Engineer: The target is a bacterial BrnT family toxin: MEFEWDDDKSEACLRQRGFDFAYATQVFFDPGRTVLPDDRMIYGEVRYQVYGTVTGRLFVVVFTQRGGRFRIISARKANQREVKRYGRLQN

The starting antibody Fv is: VH: QVQLVQSGAEVKKPGASVKVSCKASGYIIKNHIVNWMRQAPGQGLEWMGWILPAINQTTYADKFQGRVTFTLDTSISTAYMELSRLRSDDTAVYYCARYSREGLNSYRVYWGQGTLVTVSS VL: DVVMTQSPLSLPVTLGQPASISCRSSQSLQLSSGNSYLHWYLQKPGQSPQLLIYLASNRASGVPDRFSGSGSGTDFTLKISRVEAEDVGVYYCMQIFNSPYTFGQGTKLEIK

Here is the predicted structure of the unmutated complex.
Amino acid sequence: MEFEWDDDKSEACLRQRGFDFAYATQVFFDPGRTVLPDDRMIYGEVRYQVYGTVTGRLFVVVFTQRGGRFRIISARKANQREVKRYGRLQN
Amino acid sequence: QVQLVQSGAEVKKPGASVKVSCKASGYIIKNHIVNWMRQAPGQGLEWMGWILPAINQTTYADKFQGRVTFTLDTSISTAYMELSRLRSDDTAVYYCARYSREGLNSYRVYWGQGTLVTVSS
Amino acid sequence: DVVMTQSPLSLPVTLGQPASISCRSSQSLQLSSGNSYLHWYLQKPGQSPQLLIYLASNRASGVPDRFSGSGSGTDFTLKISRVEAEDVGVYYCMQIFNSPYTFGQGTKLEIK
Repeated sequence: MEFEWDDDKSEACLRQRGFDFAYATQVFFDPGRTVLPDDRMIYGEVRYQVYGTVTGRLFVVVFTQRGGRFRIISARKANQREVKRYGRLQN
Repeated sequence: QVQLVQSGAEVKKPGASVKVSCKASGYIIKNHIVNWMRQAPGQGLEWMGWILPAINQTTYADKFQGRVTFTLDTSISTAYMELSRLRSDDTAVYYCARYSREGLNSYRVYWGQGTLVTVSS
Repeated sequence: DVVMTQSPLSLPVTLGQPASISCRSSQSLQLSSGNSYLHWYLQKPGQSPQLLIYLASNRASGVPDRFSGSGSGTDFTLKISRVEAEDVGVYYCMQIFNSPYTFGQGTKLEIK
């Protein structure tokens, strides 16, 4: 898998949330990850959410697929509602 | 309970195709990656690829590219692996498998029971 | 492709004694300074494989604590502190870092 992103957004994520997009790409290596469509459509581009763990913590990464690459749009730690939703999706 | 139940054994001639089914119960199949593996008699395990149904994305191991297709029928909760232009060295037990989280700190892998495909002339 | 090399390929062990299996990859399985993307499986006779260890060192659900994994990067070890009769089977390491995902050749553990 190859990844790309806006460097300014990745740096902002690092400052605001304590990790950058490079760190968040580990979610794509979680074999138990779940991918869902993101209902917030952008013109000419379909977005997806991936739920997966990094070091025992659940993350949510928003991405698009471009020319054989995954473009990371945003990344964050999952909130409590999302942790519960993710647990239900495993059943 | 999560279960993966595969179709029965098949005998094929070289040049034919085979389609192995993997029926899921106890979860929503389209939300999860399905892996396909095979194991030739007396040999080790070989990964064939996976399908991520939610985004209709497949990844095939290079040696199978062009000969294998993974599909899903969500109406009957069934994943399929089709292998074409069969050769005698395709004789193997074929497995589907799904990774599942057991909370955030552990998980397990559910495997189908395996499907023996024998390719002989 | 990432080549996974297991040692030994045959491992006769006396009941109650420790066992150790080595797995080496042809490339690092570690992202930056993060996890190593290596799993250990056991295939008992006549059964589908079952996951023992994920991400080099984490026991899968329901796996006894006599199993442990260690290592990072290219060199990995599976240890069984006290071998029991139910531990008989073939052990595989598997890398999930680069496509195609690949397995080691297997280590057959037997009670002698």

Analyst: All structures and outcomes here are computed predictions, and none comes from a binding measurement.

Engineer: Numbering sequentially along each chain, what do heavy-chain N31->F and light-chain N35->Q do?

Analyst: The predicted effect is positive, making this mutant the running best. In CDR-H1, F31 keeps the asparagine's contact with target L36, reaches L89 and forms a backbone hydrogen bond with target V35. In CDR-L1, the longer Q35 hydrogen-bonds to the backbone of target T55, previously only grazed. Either change could be responsible.

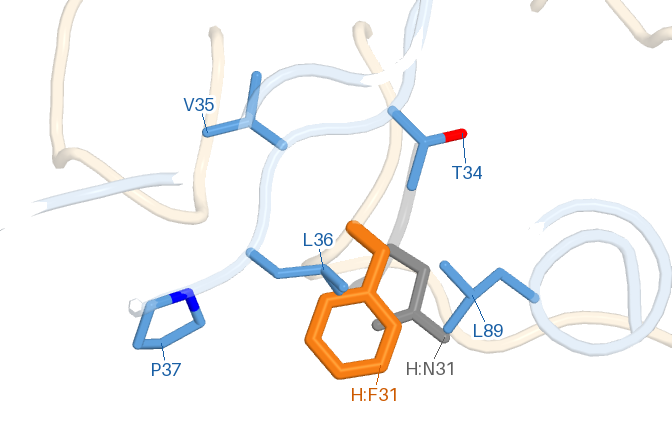
Heavy-chain N31->F near target V35, L36 and L89, with the old side chain gray, the new one orange and target residues blue. Each close-up shows one of several predicted models, with close polar atoms joined by dashes; the text goes by what most predictions agree on, which may be fewer bonds.

Engineer: What about heavy-chain R101->K with light-chain A60->V?

Analyst: The prediction is essentially unchanged, so neither is kept. In CDR-H3, lysine retains the hydrogen bond to target T53 and adds contact with Q90, but lacks arginine's salt bridge to D30. Light-chain position 60 makes no steady target contact either way.

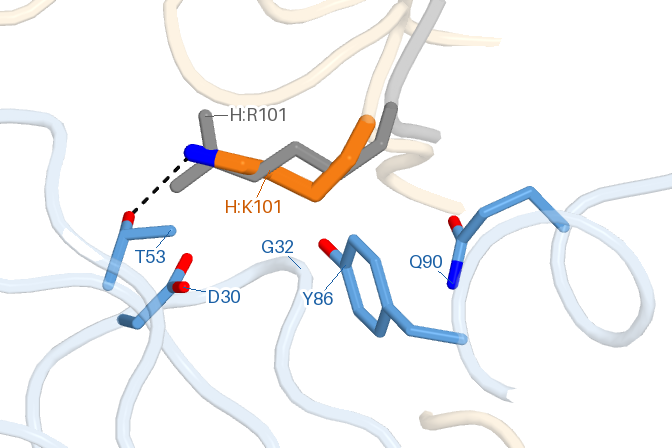
Heavy-chain R101->K among target D30, T53, Y86 and Q90.

Engineer: And heavy-chain Y99->N with L104->D?

Analyst: That is a large predicted loss. These CDR-H3 residues originally rest on the target, Y99 on its P31 and L104 on its L58 and Y86. The mutant cannot be placed reliably, so its contacts are unknown, but polar replacements plausibly suit those nonpolar surfaces poorly.

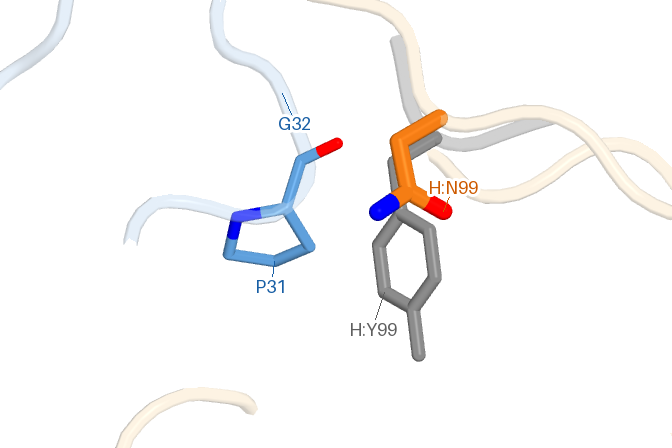
Heavy-chain Y99->N, overlaid on the earlier design's pose, beside target P31 and G32.

Engineer: How does heavy-chain I33->E fare with R101->K?

Analyst: It outperforms in silico, and both changes carry forward. In CDR-H1, isoleucine merely lies against target R33, whereas glutamate forms a salt bridge with it and touches target P31. Heavy-chain K101 now keeps the bridge to target D30 and adds a hydrogen bond to Y86. Since the earlier lysine mutant is neutral, the new charge pair is the likelier cause.

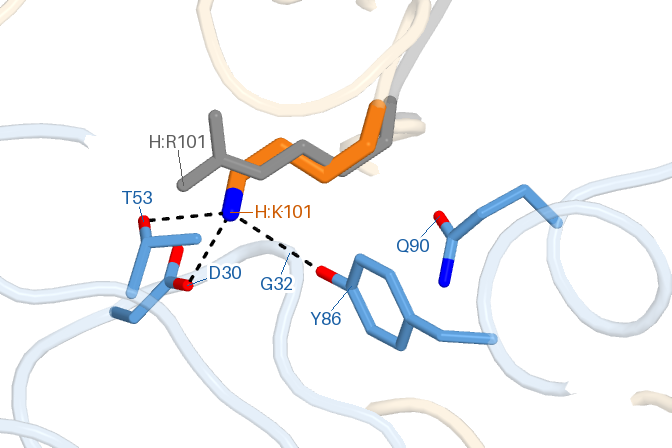
Heavy-chain R101->K with target D30, T53, Y86 and Q90.

Engineer: What happens with heavy-chain V34->L and S106->N?

Analyst: The modelled interface improves, giving a new running best. Neither position, in CDR-H1 and CDR-H3 respectively, steadily touches the target before or after. Heavy-chain L104 gains contact with target T53, so the loops may settle differently, but direct contacts don't explain the gain.

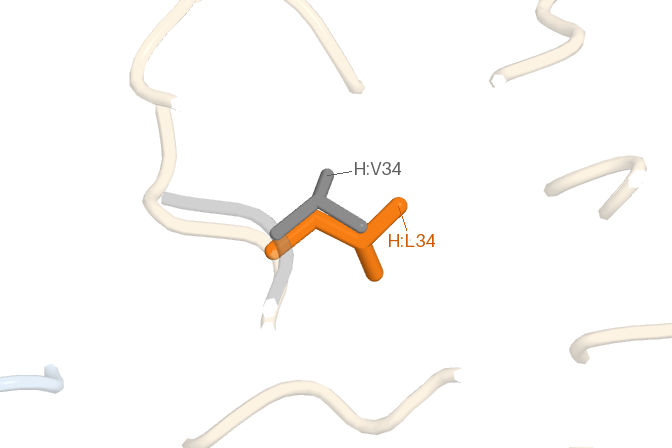
Heavy-chain V34->L, with no target residue near enough to draw.

Engineer: What about heavy-chain H32->Q and Q57->M?

Analyst: The pair is computed to be unfavorable. In CDR-H1, glutamine keeps the hydrogen bond to target T34 and adds one to the L89 backbone, but loses the histidine ring's packing on T34. In CDR-H2, methionine lies against target F70 as glutamine does. The lost ring packing may matter.

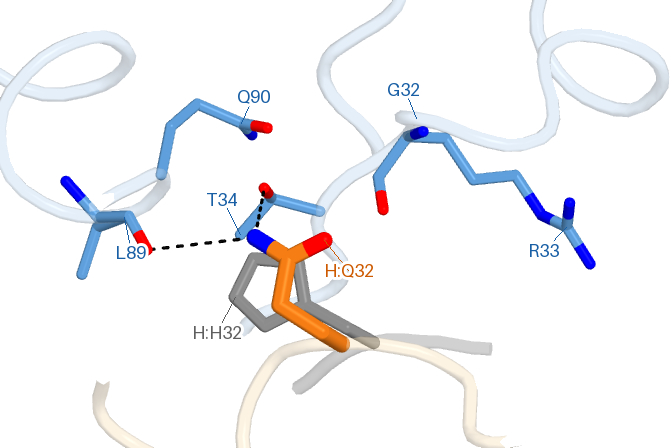
Heavy-chain H32->Q near target T34, L89 and Q90.

Engineer: And heavy-chain H32->Q with light-chain Q30->T?

Analyst: This also underperforms in silico. Glutamine again bonds to target T34 without packing on it, and light-chain position 30 has no steady contact in either form. The shared change suggests that histidine offers a fit that hydrogen bonding alone cannot replace.

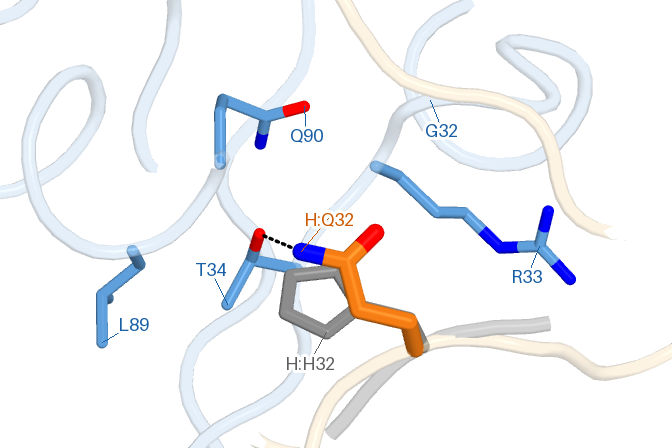
Heavy-chain H32->Q beside target R33, T34 and L89.

Engineer: What do heavy-chain F31->R and L52->V do?

Analyst: The modelled interface deteriorates sharply. Arginine touches target L89 but gives up phenylalanine's packing on V35 and L36, along with the backbone bond to V35. In CDR-H2, the shorter valine no longer reaches target V35. Both changes withdraw from the same hydrophobic strand, which probably explains the loss.

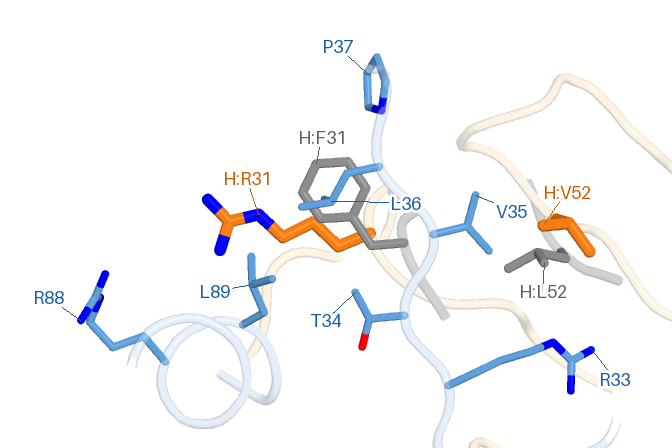
Heavy-chain F31->R and L52->V around target V35, L36 and L89.

Engineer: How about heavy-chain A54->R with light-chain S32->T?

Analyst: The predicted effect is strongly negative. Beforehand, the CDR-H2 alanine touches target V35 and the CDR-L1 serine hydrogen-bonds to target Q26. No dependable arrangement emerges for the mutant, leaving the cause unresolved.

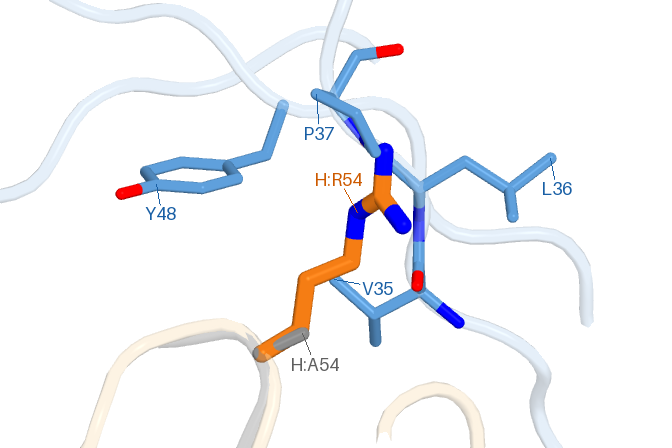
Heavy-chain A54->R, overlaid on the earlier design's pose, near target V35, P37 and Y48.

Engineer: What of heavy-chain Y99->N with light-chain L31->N?

Analyst: It gives a predicted loss. Heavy-chain N99 still touches target P31, though with a smaller side chain. Light-chain N31 gains a hydrogen bond to target Q26 but loses leucine's contact with F29. Reduced nonpolar packing at either site could be responsible.

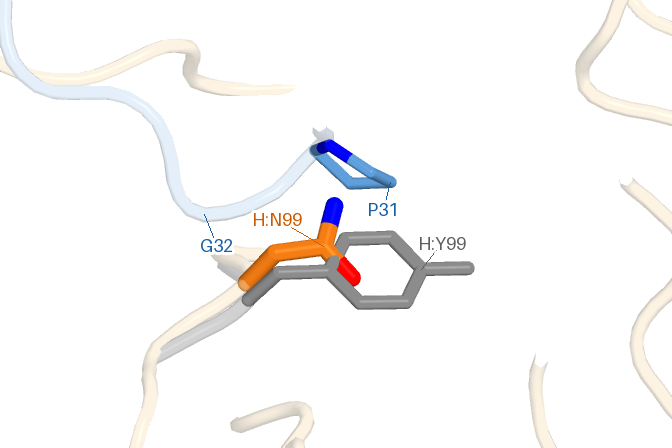
Heavy-chain Y99->N beside target P31 and G32.

Engineer: And heavy-chain Q57->M with light-chain P100->R?

Analyst: This is a predicted gain, and both join the running best. Methionine replaces glutamine against target F70, and its sulfur-containing side chain may suit that ring. Light-chain position 100, in CDR-L3, has no steady contact before or after. With no new contact appearing, and methionine also present in an earlier loss, the credit is uncertain.

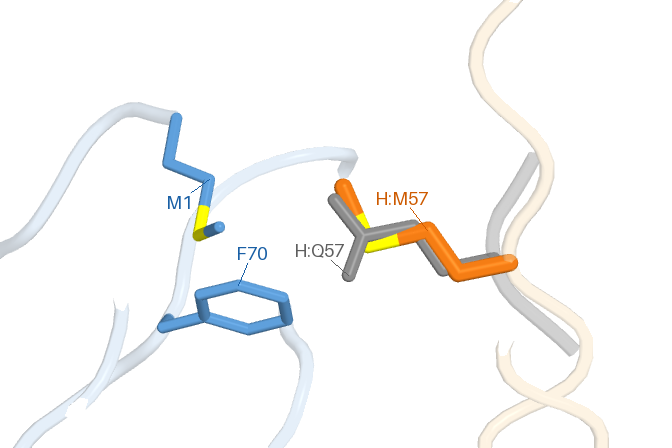
Heavy-chain Q57->M near target M1 and F70.

Engineer: What about heavy-chain E33->Y and light-chain S99->L?

Analyst: The mutant underperforms badly in silico. Tyrosine lies against target R33 but cannot supply glutamate's salt bridge. In CDR-L3, leucine packs against target M1, which serine only brushes. The missing charge pair is a likely cause, though it isn't isolated.

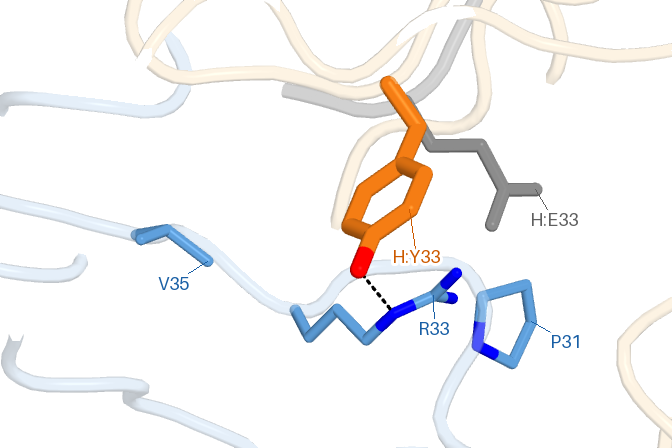
Heavy-chain E33->Y with target P31, R33 and V35.

Engineer: How do light-chain Y37->Q and F97->W fare?

Analyst: They come out about level in silico and aren't kept. In CDR-L1, glutamine trades tyrosine's packing on target F29 for a hydrogen bond to its backbone, perhaps an even exchange. In CDR-L3, phenylalanine only skims target F29, and tryptophan finds no lasting contact.

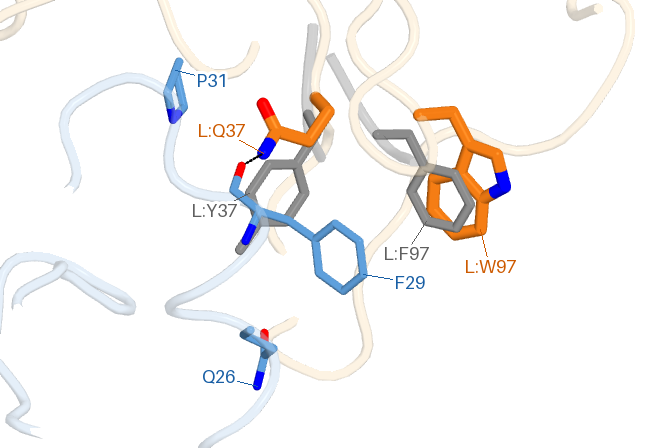
Light-chain Y37->Q and F97->W near target Q26, F29 and P31.

Engineer: And heavy-chain Y110->Q with light-chain Q35->M?

Analyst: The predicted effect is neutral, so the running best stands. Methionine loses the hydrogen bond to the target T55 backbone but packs against V54 and T55, which may compensate. Heavy-chain position 110 gives up only a glancing contact with target N91.

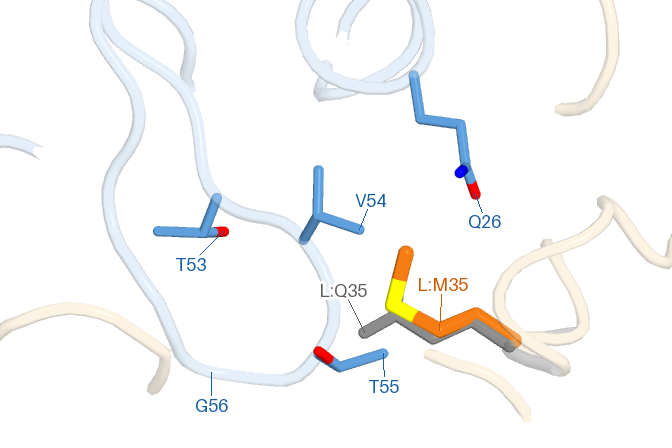
Light-chain Q35->M beside target V54 and T55.

Engineer: What do light-chain L31->I and S33->M do?

Analyst: The prediction hardly moves, and neither carries forward. Isoleucine covers target Q26 and F29 as leucine does. Methionine loses serine's contacts with target Y23 and Q26, but new hydrogen bonds elsewhere, including light-chain Y37 to target Q26, may offset that.

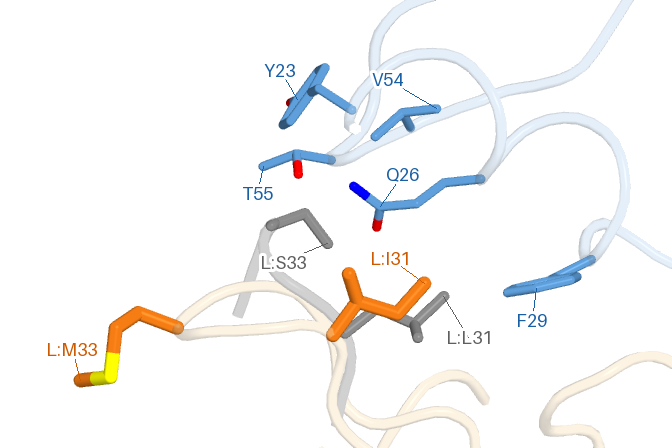
Light-chain L31->I and S33->M near target Y23, Q26 and F29.

Engineer: What about heavy-chain E33->A with light-chain F97->L?

Analyst: The modelled interface deteriorates. Alanine scarcely reaches target R33, losing the salt bridge and the contact with target P31. Light-chain position 97 loses only a marginal touch on target F29, so the evidence again points to the glutamate.

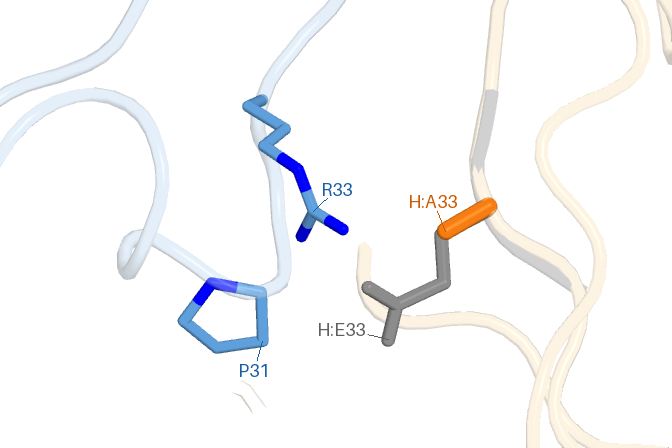
Heavy-chain E33->A beside target P31 and R33.

Engineer: And heavy-chain A54->L with K101->R?

Analyst: It is a computed tie, and neither is adopted. Leucine extends alanine's contact with target V35 to L36, P37 and Y48. Arginine keeps the bond to target T53 but loses the D30 salt bridge and Y86 hydrogen bond. The effects may cancel, or both may be small.

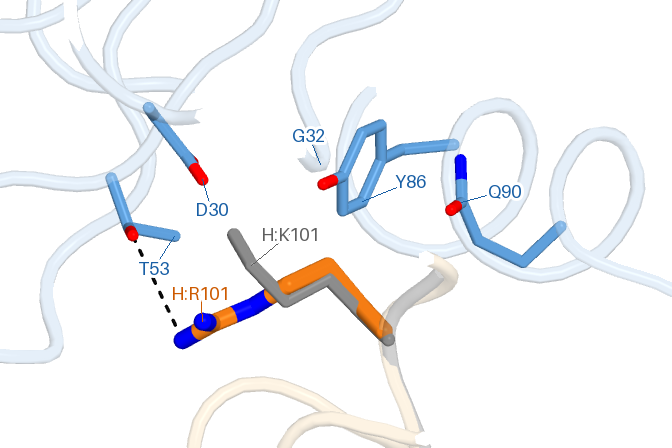
Heavy-chain K101->R among target D30, T53, Y86 and Q90.

Engineer: How about heavy-chain A54->K and Y107->F?

Analyst: There is no clear predicted difference, so the running best stays. Lysine reaches beyond target V35 to P37 and Y48, so a long, positive side chain can fit here. In CDR-H3, phenylalanine keeps the packing on target P31, and tyrosine's hydrogen bond to D30 appears dispensable in this pairing.

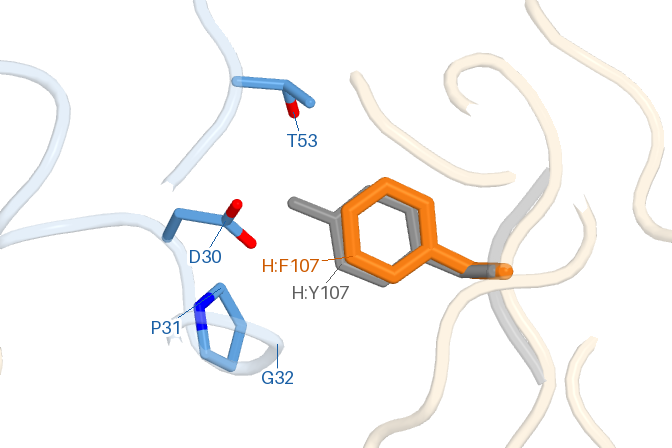
Heavy-chain Y107->F near target D30 and P31.

Engineer: Which design is best overall?

Analyst: It carries heavy-chain N31->F, I33->E, V34->L, Q57->M, R101->K and S106->N, with light-chain N35->Q and P100->R. It far outperforms the start in silico, with a confidently modelled interface: VH: QVQLVQSGAEVKKPGASVKVSCKASGYIIKFHELNWMRQAPGQGLEWMGWILPAINMTTYADKFQGRVTFTLDTSISTAYMELSRLRSDDTAVYYCARYSKEGLNNYRVYWGQGTLVTVSS VL: DVVMTQSPLSLPVTLGQPASISCRSSQSLQLSSGQSYLHWYLQKPGQSPQLLIYLASNRASGVPDRFSGSGSGTDFTLKISRVEAEDVGVYYCMQIFNSRYTFGQGTKLEIK

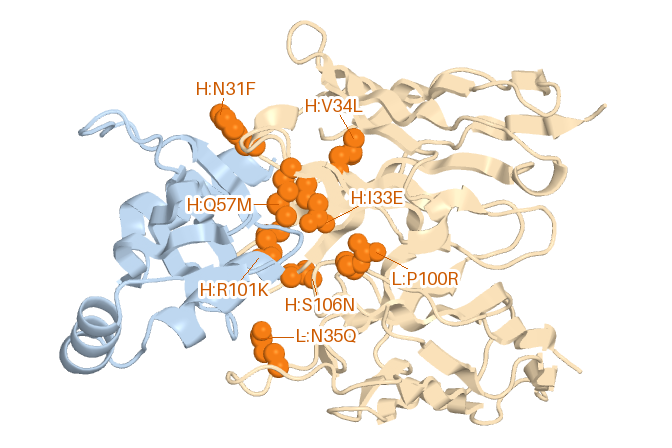
The final complex, with the target pale blue, the binder pale orange and side chains differing from the start as orange spheres.

Engineer: What does this target want from a binder?

Analyst: Paired changes leave individual contributions uncertain, but the predictions favor hydrophobic cover for target V35 and L36, supplied by heavy-chain F31 and L52. Alongside, they favor heavy-chain H32 against target T34 and an acidic residue at heavy-chain 33 facing target R33. Heavy-chain I55 and M57 offer nonpolar surface to target F70.

In CDR-H3, the favored arrangement has aromatic rings at 99 and 107 on target P31, leucine at 104 against target L58 and Y86, and lysine or arginine at 101 near target D30 and T53. On the light chain, leucine or isoleucine at 31 suits target F29, while glutamine or methionine at 35 reaches target T55.

The predictions disfavor mutants that remove the heavy-chain E33 charge, swap heavy-chain H32 for glutamine, or put polar or shorter side chains at heavy-chain 31, 52, 99 and 104. They also argue against combining heavy-chain A54->R with light-chain S32->T, although the contacts don't show why.